# Binding a Terrabacteria carbohydrate-binding domain

A phenylalanine in the middle of an accessible β-strand marks this site on a carbohydrate-binding domain-containing protein from the Terrabacteria group. A 64-residue minibinder lays its second strand alongside that strand and its first helix over the ring. All structures and outcomes here are computed, and none has been checked by experiment.

Target sequence: MSASEFEFPPAALFSTIALCPWREHSPRVDGHLGDWAPEQRMPPLGELAGVEQYADLFLAWNERGLYLALEVPKQERIVTNRESPASGDAVELFLDTRGARTSHRASQFCYHLTMLPVPPGEADGKPQVIQQPIRRALQRSQPISMSAVRAATGVHEESYVLELALGAEALHGYEPRPGLRIGMAVVGHDIQRGRQLWGAAPDVPYERDPSTWGIVEHLAPQ

Starting binder: HESPLRRIPREIVRAQFRTGMPADELAEKVKAALRAHGLRKVDVEAEQDPRTGQLNVTMILFPQ

In silico complex, binder last:
């Protein structure tokens, strides 16, 4: 009798889905959290993945689009680096409008956005939203429709708030509706605190592999 | 270090599946363990495909 011979456990697939609440009215994109409800604050997936989560993520959706706010504690002024956003203060957003985990390589429905909270060299001002290609993609991302994107940064004494509104027409293949599942990862960079991850882990290739992104489900209206 | 959202469900399924535990009971044990770890607003669903034996365990996270 072999002491090492156990049958392997059953084939099991483990998935995580975060629920994104519906809101009747799109937020005012002005760098303030005043019109965000506590129920729109997302669970701290970074801490659950064993990394510090110093920023709070808020999500909401309606039929007009997808809305995000990130509140980042900040004791020092914001420092952005356009040539190397991850070396300064920045926020990256990865989206798959199909929410498919059928391939390790990005499709035309996958988006990578880099957000500079303030213009390079400035202490405040209008954020920059930059679409970037995804390395080793099977197809290029469709261009984001920037006319359907609104962003604002509020610089406050002990934090900054970055708000982003993605109109439904901004993203190819995005039709917001109850039950819709999308892939999403949010990566914060803070020059003092380092990297924060939401919907990704530090040891997976989230920059190029959409199967590593979290799933967000559009929660039906109540 | 592996995410608790992957480690905890895997450990429970590995430990309990051979006992013949129904999928819904496995889901409840995973939910309880995640809540004990500090994730209070979570639901867990589990379904076993009767044709293939494939077990699918889904952790559903509610906003705060």
């Amino acid at each position: 009798m072999s002491a090492s011979e156990f049958e392997f456990p059953p084939a099991a697939l483990f998935s995580t889905i975060a629920l994104c609440p519906w809101r009747e009215h799109s937020p005012r994109v002005d760098g303030h959290l005043g019109d965000w409800a506590p129920e729109q604050r997302m669970p701290p997936l970074g801490e659950l993945a064993g990394v510090e989560q110093y920023a709070d993520l808020f999500l909401a959706w309606n039929e007009r689009g997808l809305y995000l706010a990130l509140e980042v504690p900040k004791q020092e002024r914001i420092v952005t680096n356009r040539e190397s956003p991850a070396s300064g203060d920045a926020v990256e957003l990865f989206l798959d409008t199909r929410g498919a985990r059928t391939s390790h390589r990005a499709s035309q429905f996958c988006y990578h956005l880099t957000m500079l909270p303030v213009p390079p060299g400035e202490a405040d001002g209008k954020p920059q939203v930059i679409q970037q290609p995804i390395r080793r993609a099977l197809q290029r991302s469709q261009p984001i429709s920037m006319s359907a994107v609104r962003a604002a940064t509020g610089v406050h004494e002990e934090s900054y708030v970055l708000e982003l509104a993605l109109g439904a027409e901004a993203l190819h293949g995005y039709e917001p509706r109850p039950g819709l599942r999308i892939g999403m990862a949010v990566v914060g960079h803070d020059i003092q605190r380092g990297r924060q991850l939401w919907g990704a882990a530090p040891d997976v290739p989230y920059e190029r592999d959409p199967s590593t992104w979290g799933i967000v489900e559009h929660l039906a209206p109540q | 270090h592996e995410s608790p959202l992957r480690r905890i469900p895997r450990e429970i399924v590995r430990a309990q599946f051979r006992t013949g535990m129904p999928a819904d009971e496995l889901a409840e044990k995973v939910k309880a363990a995640l809540r004990a770890h500090g994730l209070r607003k979570v639901d867990v669903e589990a379904e076993q495909d009767p044709r293939t034996g494939q077990l699918n365990v889904t952790m559903i996270l509610f906003p705060q």

The phenylalanine is the target's Phe14. Each round mutates the binder and compares the result with the working design, the best so far.

## The paired strand and the amino-terminal loop

Round 1 makes R14K, Q54L and M59D. The binder's Arg14 has no steady partner, Gln54 hydrogen-bonds to the backbone of target Ala11, and Met59 pairs its backbone with target Ser15 and Ile17. Is the variant predicted to be an improvement?

No, it is a large step backward, with no reliable binding arrangement. Aspartate is a plausible culprit, since it forms strands poorly and would put a charge near target Phe14.

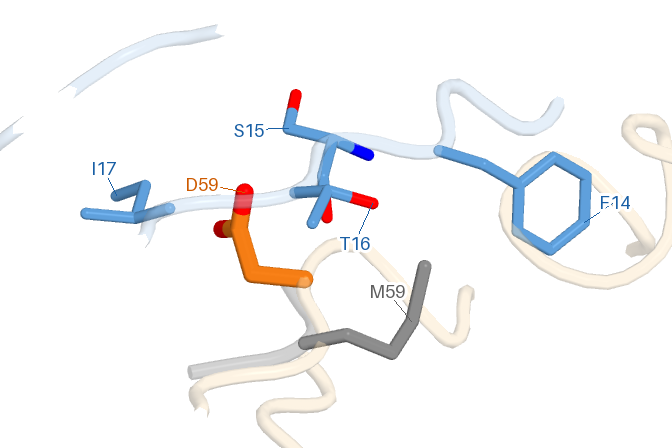
M59D is overlaid on the earlier pose beside target Phe14 to Ile17, with the old side chain gray, the new one orange and target residues blue. Throughout, dashed lines are the polar contacts of just the one model drawn; the description keeps to bonds found in a majority of the models.

Round 2 combines S3T, P9F and L61A. Binder Ser3 hydrogen-bonds to the backbone of target Leu48, binder Pro9 rests on Phe14, and binder Leu61 lies against Thr16, Pro43 and Leu45. Which way does predicted binding move?

Downward, and the pose shifts. Thr3 bonds to target Glu47 instead, and Phe9 stays on the ring. Ala61 keeps its backbone pairing but loses target Thr16 and Leu45, suggesting that a methyl group underfills this hydrophobic spot.

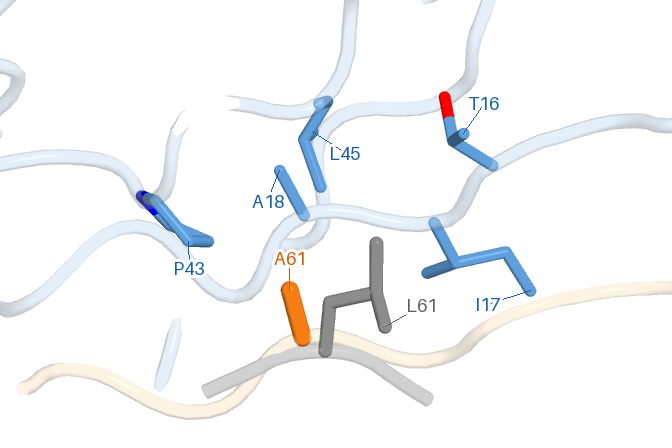
L61A is shown with target Thr16, Pro43 and Leu45.

Round 3 pairs S3T with L26F. Binder Ser3 still holds the backbone of target Leu48, while Leu26, in helix 2, has no lasting target contact. Would you expect these mutations to destabilise the complex?

Yes, probably severely. No dependable pose emerges, so there are no contacts to explain why.

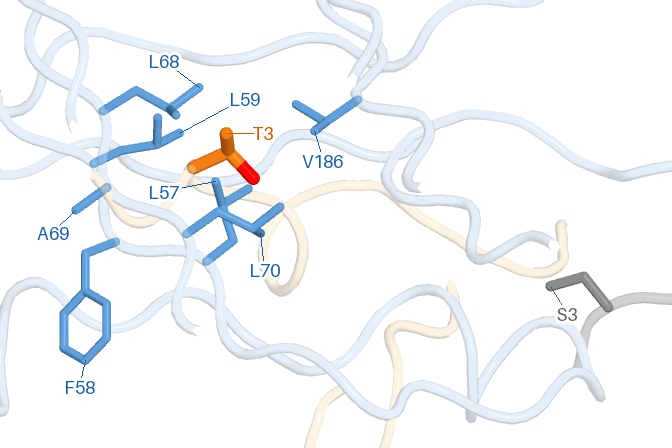
S3T is overlaid on the earlier pose, with target Leu57, Phe58 and Leu59 among the residues drawn.

## Helix 1 and the flanking loops

Round 4 brings R18N and F62E. Binder Arg18 grazes target Glu7 and Phe8, and binder Phe62 leans on Leu19. How do these mutations rate for predicted binding?

Most likely very harmful, leaving the binder's placement uncertain. Glutamate may be a poor neighbour for the target's leucine, and asparagine may weaken the helix.

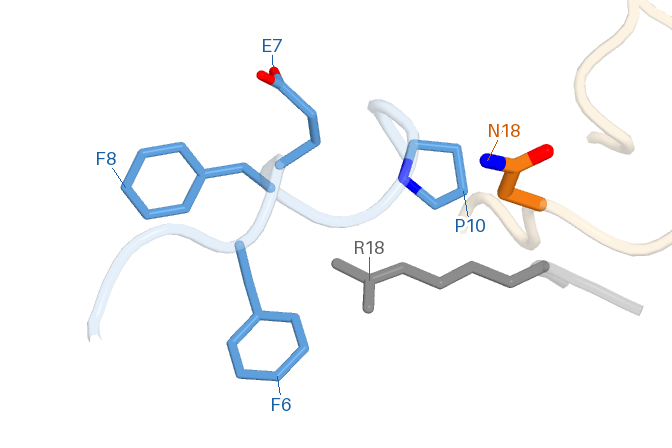
R18N is overlaid on the earlier pose near target Phe6, Glu7, Phe8 and Pro10.

Round 5 changes helix 1 with R14T, F17I and R18H. Of the old residues, only Phe17 has a firm contact, with target Pro10. Is the variant expected to keep, gain or lose binding?

It likely keeps it, in a different pose. Thr14 makes a backbone hydrogen bond with target Ser15, Ile17 meets target Pro9, and His18 has no steady partner. The new contacts may simply offset the old. The working design stands.

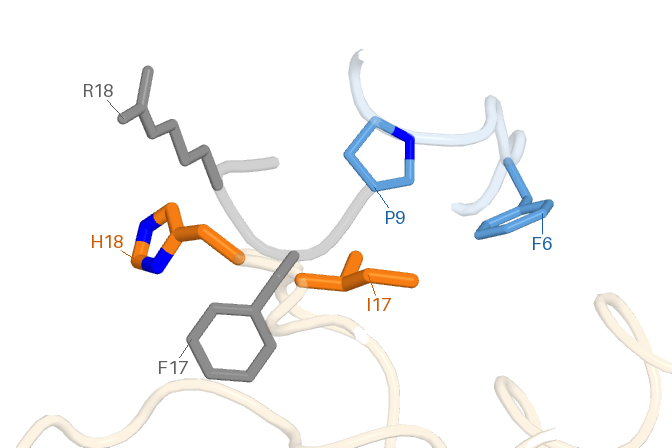
F17I and R18H appear near target Phe6 and Pro9, with the old binder laid onto the new pose.

Round 6 makes S3V, P4I and L39K. Binder Ser3 and Leu39 both engage target Leu48, while Pro4 is free of the target. How would the predicted affinity compare?

Much lower, with no credible pose. Losing a hydroxyl and swapping a hydrophobic contact for a charge could both loosen the hold around target Leu48.

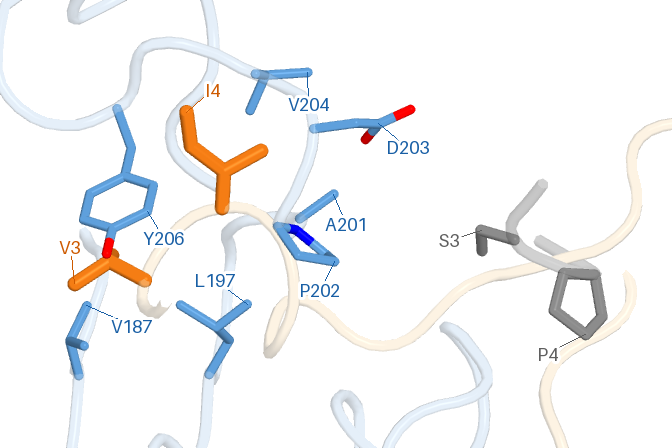
S3V and P4I are overlaid on the earlier pose, with target Leu197, Pro202 and Tyr206 among the residues drawn.

Round 7 introduces R10N, L39M and V57I. Binder Arg10 and Val57 touch target Phe14, with Val57 also paired to Leu13 and Ser15, and binder Leu39 touches Leu48. Is this a predicted improvement?

No, a step backward, in another pose. Asn10 bonds to target Leu19 and Glu39, Met39 meets Pro44 and Leu45, and Ile57 meets Phe8. These contacts apparently cannot replace the strand pairing lost at binder position 57.

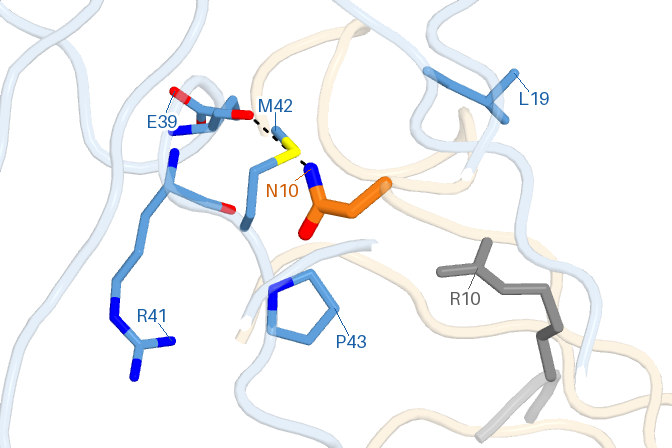
R10N appears near target Leu19, Glu39 and Pro43, with the old binder laid onto the new pose.

Round 8 combines R14Y and F62H. Binder Arg14 lacks a regular partner, and Phe62 rests on target Leu19. Where does predicted binding go?

Upward, and both mutations enter the working design. Binder Tyr14 reaches target Pro9, while His62 keeps Leu19. Aromatic rings stack well on proline, which may explain the gain, although neither mutation is tested alone.

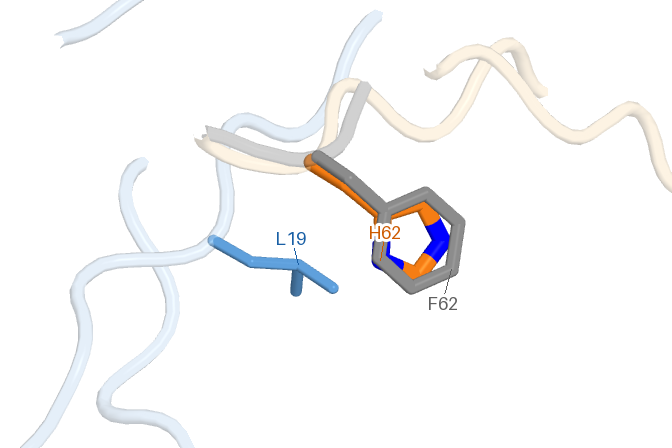
F62H is shown beside target Leu19.

Round 9 makes Q16F and D24S, at helical positions with no stable target contact. Should the complex be destabilised?

No, its predicted stability stays about the same, and the working design is unchanged. Neither new side chain engages the target, and small gains and losses elsewhere seem to cancel.

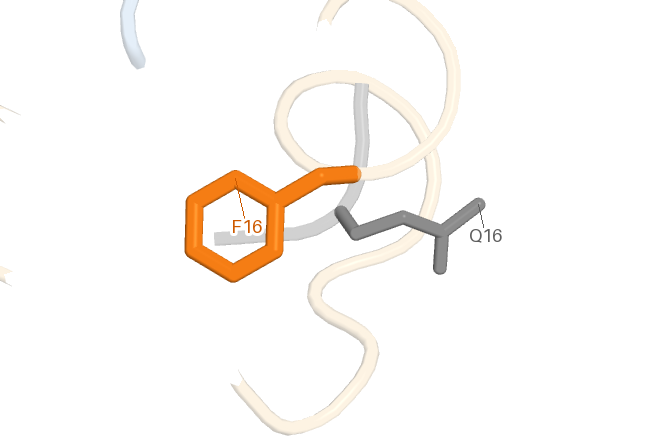
Q16F is shown with no target residue close enough to draw.

## Along the binder's second strand

Round 10 brings H1L, G53F and L61W. Binder His1 touches target Gly50, Gly53 brushes Pro10 and Ala11, and Leu61 sits against Thr16 and Pro43. What is the likely effect on binding?

The prediction is great harm, with no trustworthy pose. Tryptophan may overfill the leucine's space, and replacing glycine may strain the start of the strand.

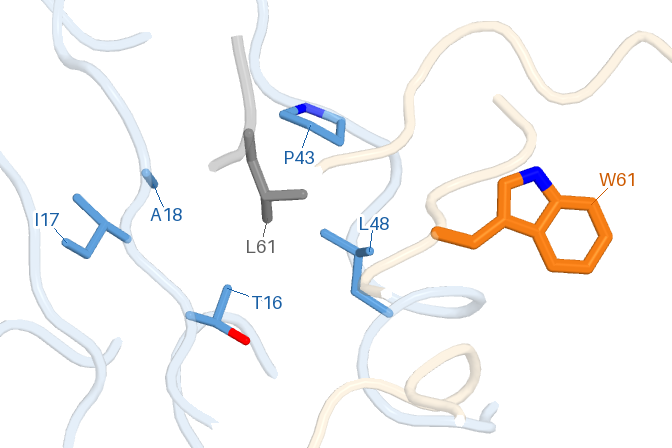
L61W is overlaid on the earlier pose near target Thr16, Pro43 and Leu48.

Round 11 makes R6S, L55G and L61Y. Binder Arg6 has no steady contact. Binder Leu55 pairs with target Ala11 and Leu13 and covers Ala12, while Leu61 pairs with Ile17 and Leu19. Is binding expected to be kept, gained or lost?

Lost, by a wide margin, and no convincing arrangement is found. Glycine probably loosens the strand, and an aromatic ring may again be too bulky at binder position 61.

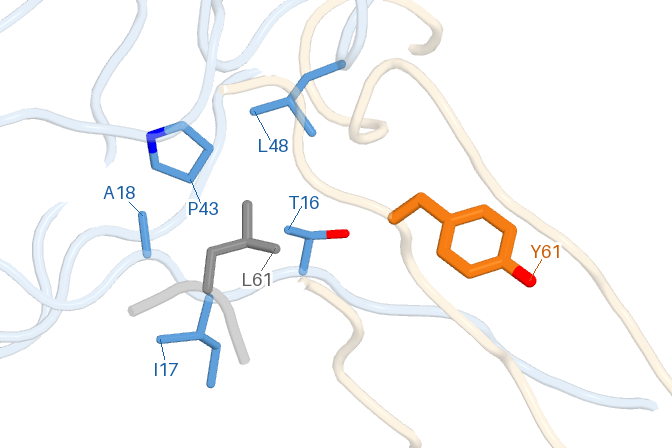
L61Y is overlaid on the earlier pose near target Thr16, Pro43 and Leu48.

Round 12 pairs H1L with M59F. Binder His1 touches target Gly50, and Met59 now touches Phe14 besides pairing with the strand. How would this version's modelled affinity compare?

It is roughly unchanged, so neither mutation is kept. Leu1 lets go, while Phe59 preserves the pairing and adds target Thr16 and Leu48. There seems to be room for a ring, but helix 1 loses contacts with target Phe14 and Pro9, perhaps cancelling any benefit.

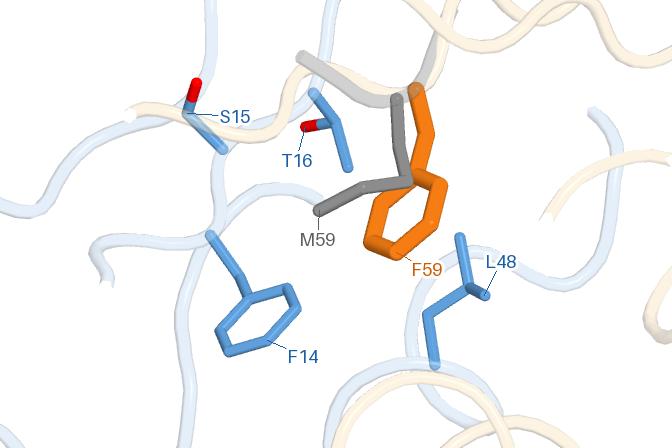
M59F is shown among target Phe14, Thr16 and Leu48.

Round 13 combines L26A, R40E and H62F. Of the old binder residues, only His62 steadily meets the target, at Leu19. Is an improvement predicted?

No, the two are roughly equal, and the working design stays. In a different pose, Phe62 only skims target Pro43, and Ala26 and Glu40 have no steady partners. Histidine therefore seems dispensable at binder position 62.

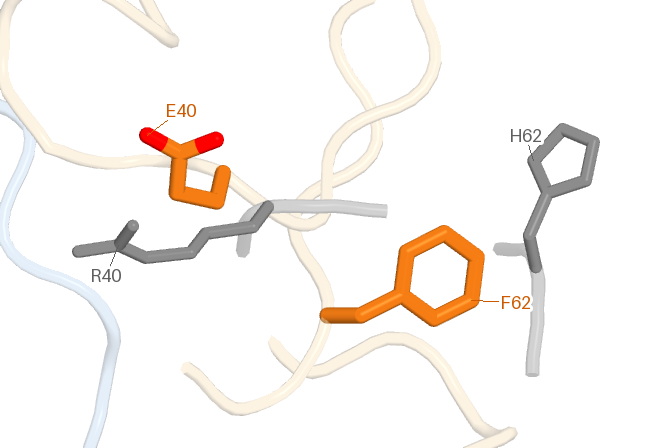
H62F and R40E appear with the old binder laid onto the new pose and no target residue close enough to draw.

Round 14 makes S3T and L55W. Binder Ser3 bonds to the backbone of target Leu48, and Leu55 covers Ala12 while pairing with Ala11 and Leu13. In which direction does computed binding move?

Sharply downward. Thr3 touches target Leu48 without the hydrogen bond, and Trp55 keeps Ala12 and Leu13 but loses the Ala11 pairing. The large ring may pry apart this end of the sheet.

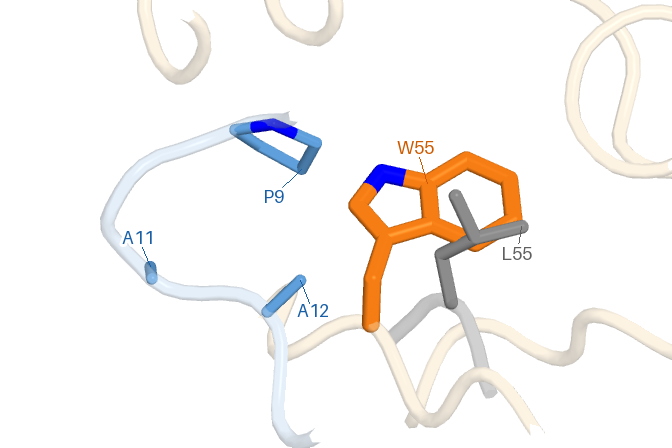
L55W is shown beside target Pro9, Ala11 and Ala12.

## Where helices and strand meet

Round 15 brings P9L, L26F and K29R. Binder Pro9 rests on target Phe14, while Leu26 and Lys29 have no persistent target contacts. Would you expect a less stable complex?

No, it is predicted to be stabilised, and all three mutations join the working design. Leu9 spans target Phe8 and Phe14, Phe26 grazes Phe14, and Arg29 stays clear. Binder Arg6 also gains a bond to the backbone of target Leu48. Leucine suits both a helix and an aromatic patch, a plausible but unisolated cause. L26F, part of round 3's decline, is evidently tolerated here.

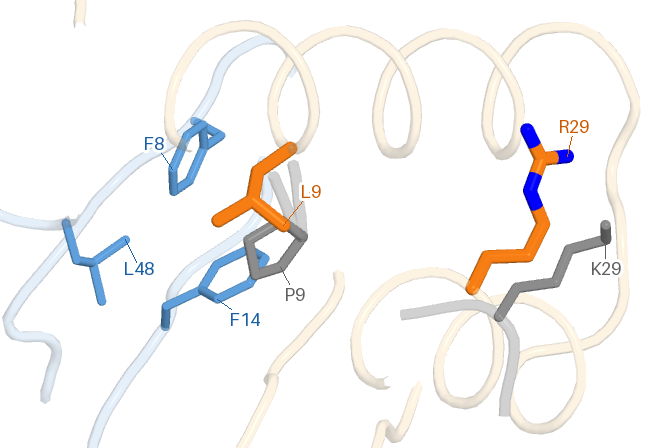
P9L and K29R are shown with target Phe8, Phe14 and Leu48.

Round 16 makes S3A and L55A. Binder Ser3 now bonds to the backbone of target Glu47, and Leu55 retains its hold on Ala11, Ala12 and Leu13. How does this pair rate?

It is predicted to be very harmful. Ala3 loses the hydrogen bond, and Ala55 keeps only the pairing with target Leu13. Alanine lacks serine's hydroxyl and leucine's reach, and either loss could matter.

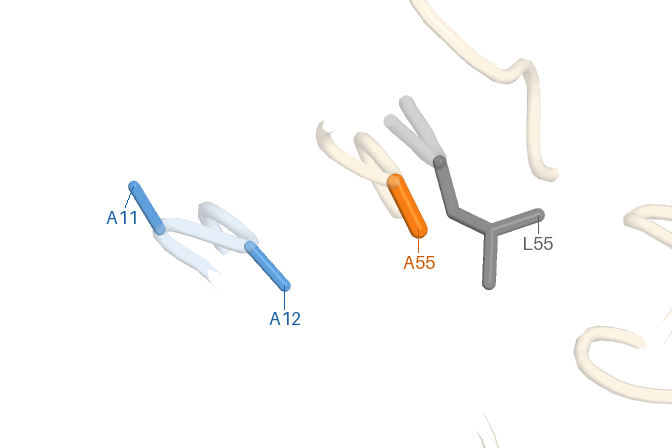
L55A is shown beside target Ala11 and Ala12.

Round 17 combines R6E, F17V and L55V. Binder Arg6 holds target Leu48, Phe17 covers Pro10 and Ala11, and Leu55 covers Ala12. Should the variant keep, gain or lose binding?

It is expected to lose a great deal. Glu6 and Val17 make only glancing contacts, and Val55 keeps its backbone pairing but misses target Ala12. Both valines may be too short, and glutamate cannot donate arginine's hydrogen bond.

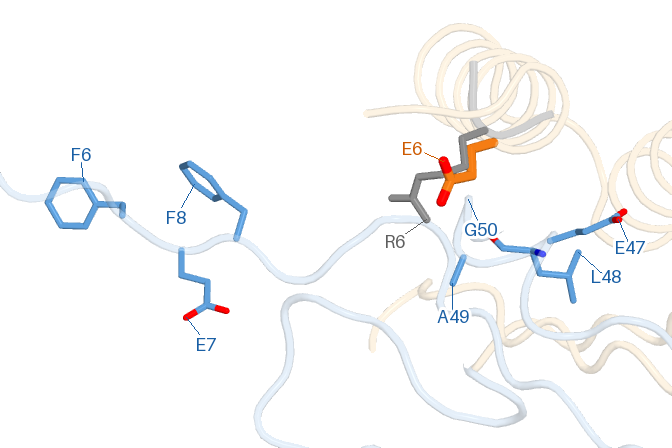
R6E is shown near target Glu47, Leu48, Ala49 and Gly50.

Round 18 makes S3K, V13I and I60F. Binder Ser3 bonds to target Glu47, Val13 touches Ala12 and Phe14, and Ile60 touches Leu19. How would the predicted affinity compare?

Far lower. Ile13 keeps its partners and Phe60 adds target Ile17, but Lys3 loses steady contact and binder Leu39 leaves target Pro43. The missing hydrogen bond may contribute, though the contacts hardly explain so large a drop.

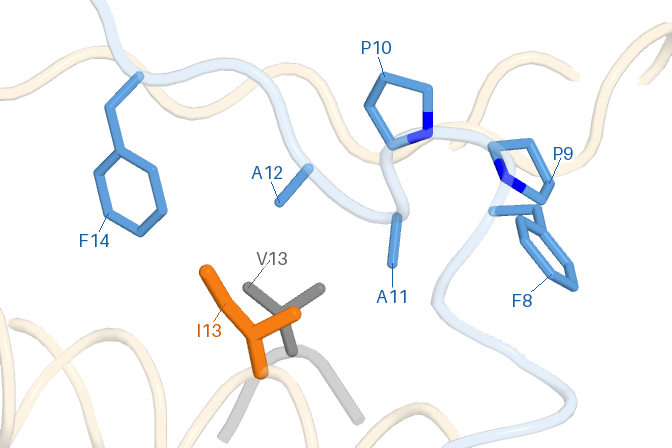
V13I is shown near target Phe8, Ala12 and Phe14.

## What the target wants

The best design comes from round 15 and carries P9L, R14Y, L26F, K29R and F62H. Its interface is confidently modelled, and it is predicted to bind far better than the starting design.

Final binder: HESPLRRILREIVYAQFRTGMPADEFAERVKAALRAHGLRKVDVEAEQDPRTGQLNVTMILHPQ

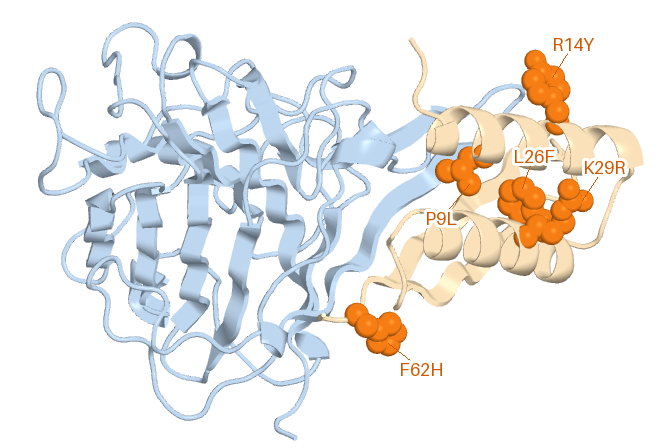
The final complex has the target in pale blue, the binder in pale orange and the side chains that differ from the start as orange spheres.

The predictions favor a strand whose positions 55, 57, 59 and 61 pair with the target's backbone from Ala11 to Leu19. Leucine suits binder positions 55 and 61, where every replacement, smaller or larger, accompanies a decline. Valine at 57 and methionine at 59 cover target Phe14, and phenylalanine is tolerated at 59.

On helix 1, they favor hydrophobic Leu9 and Val13 over target Phe8, Ala12 and Phe14, and aromatic Tyr14 and Phe17 beside target Pro10. Binder Ser3 and Arg6 supply hydrogen bonds to the backbone of target Glu47 and Leu48, and every variant replacing Ser3 fares worse.

Because mutations always come in groups, these preferences are inferences. They argue against glycine or alanine in place of the strand's leucines, bulky rings at binder positions 55 and 61, and charges at the hydrophobic contacts made by binder positions 39, 59 and 62.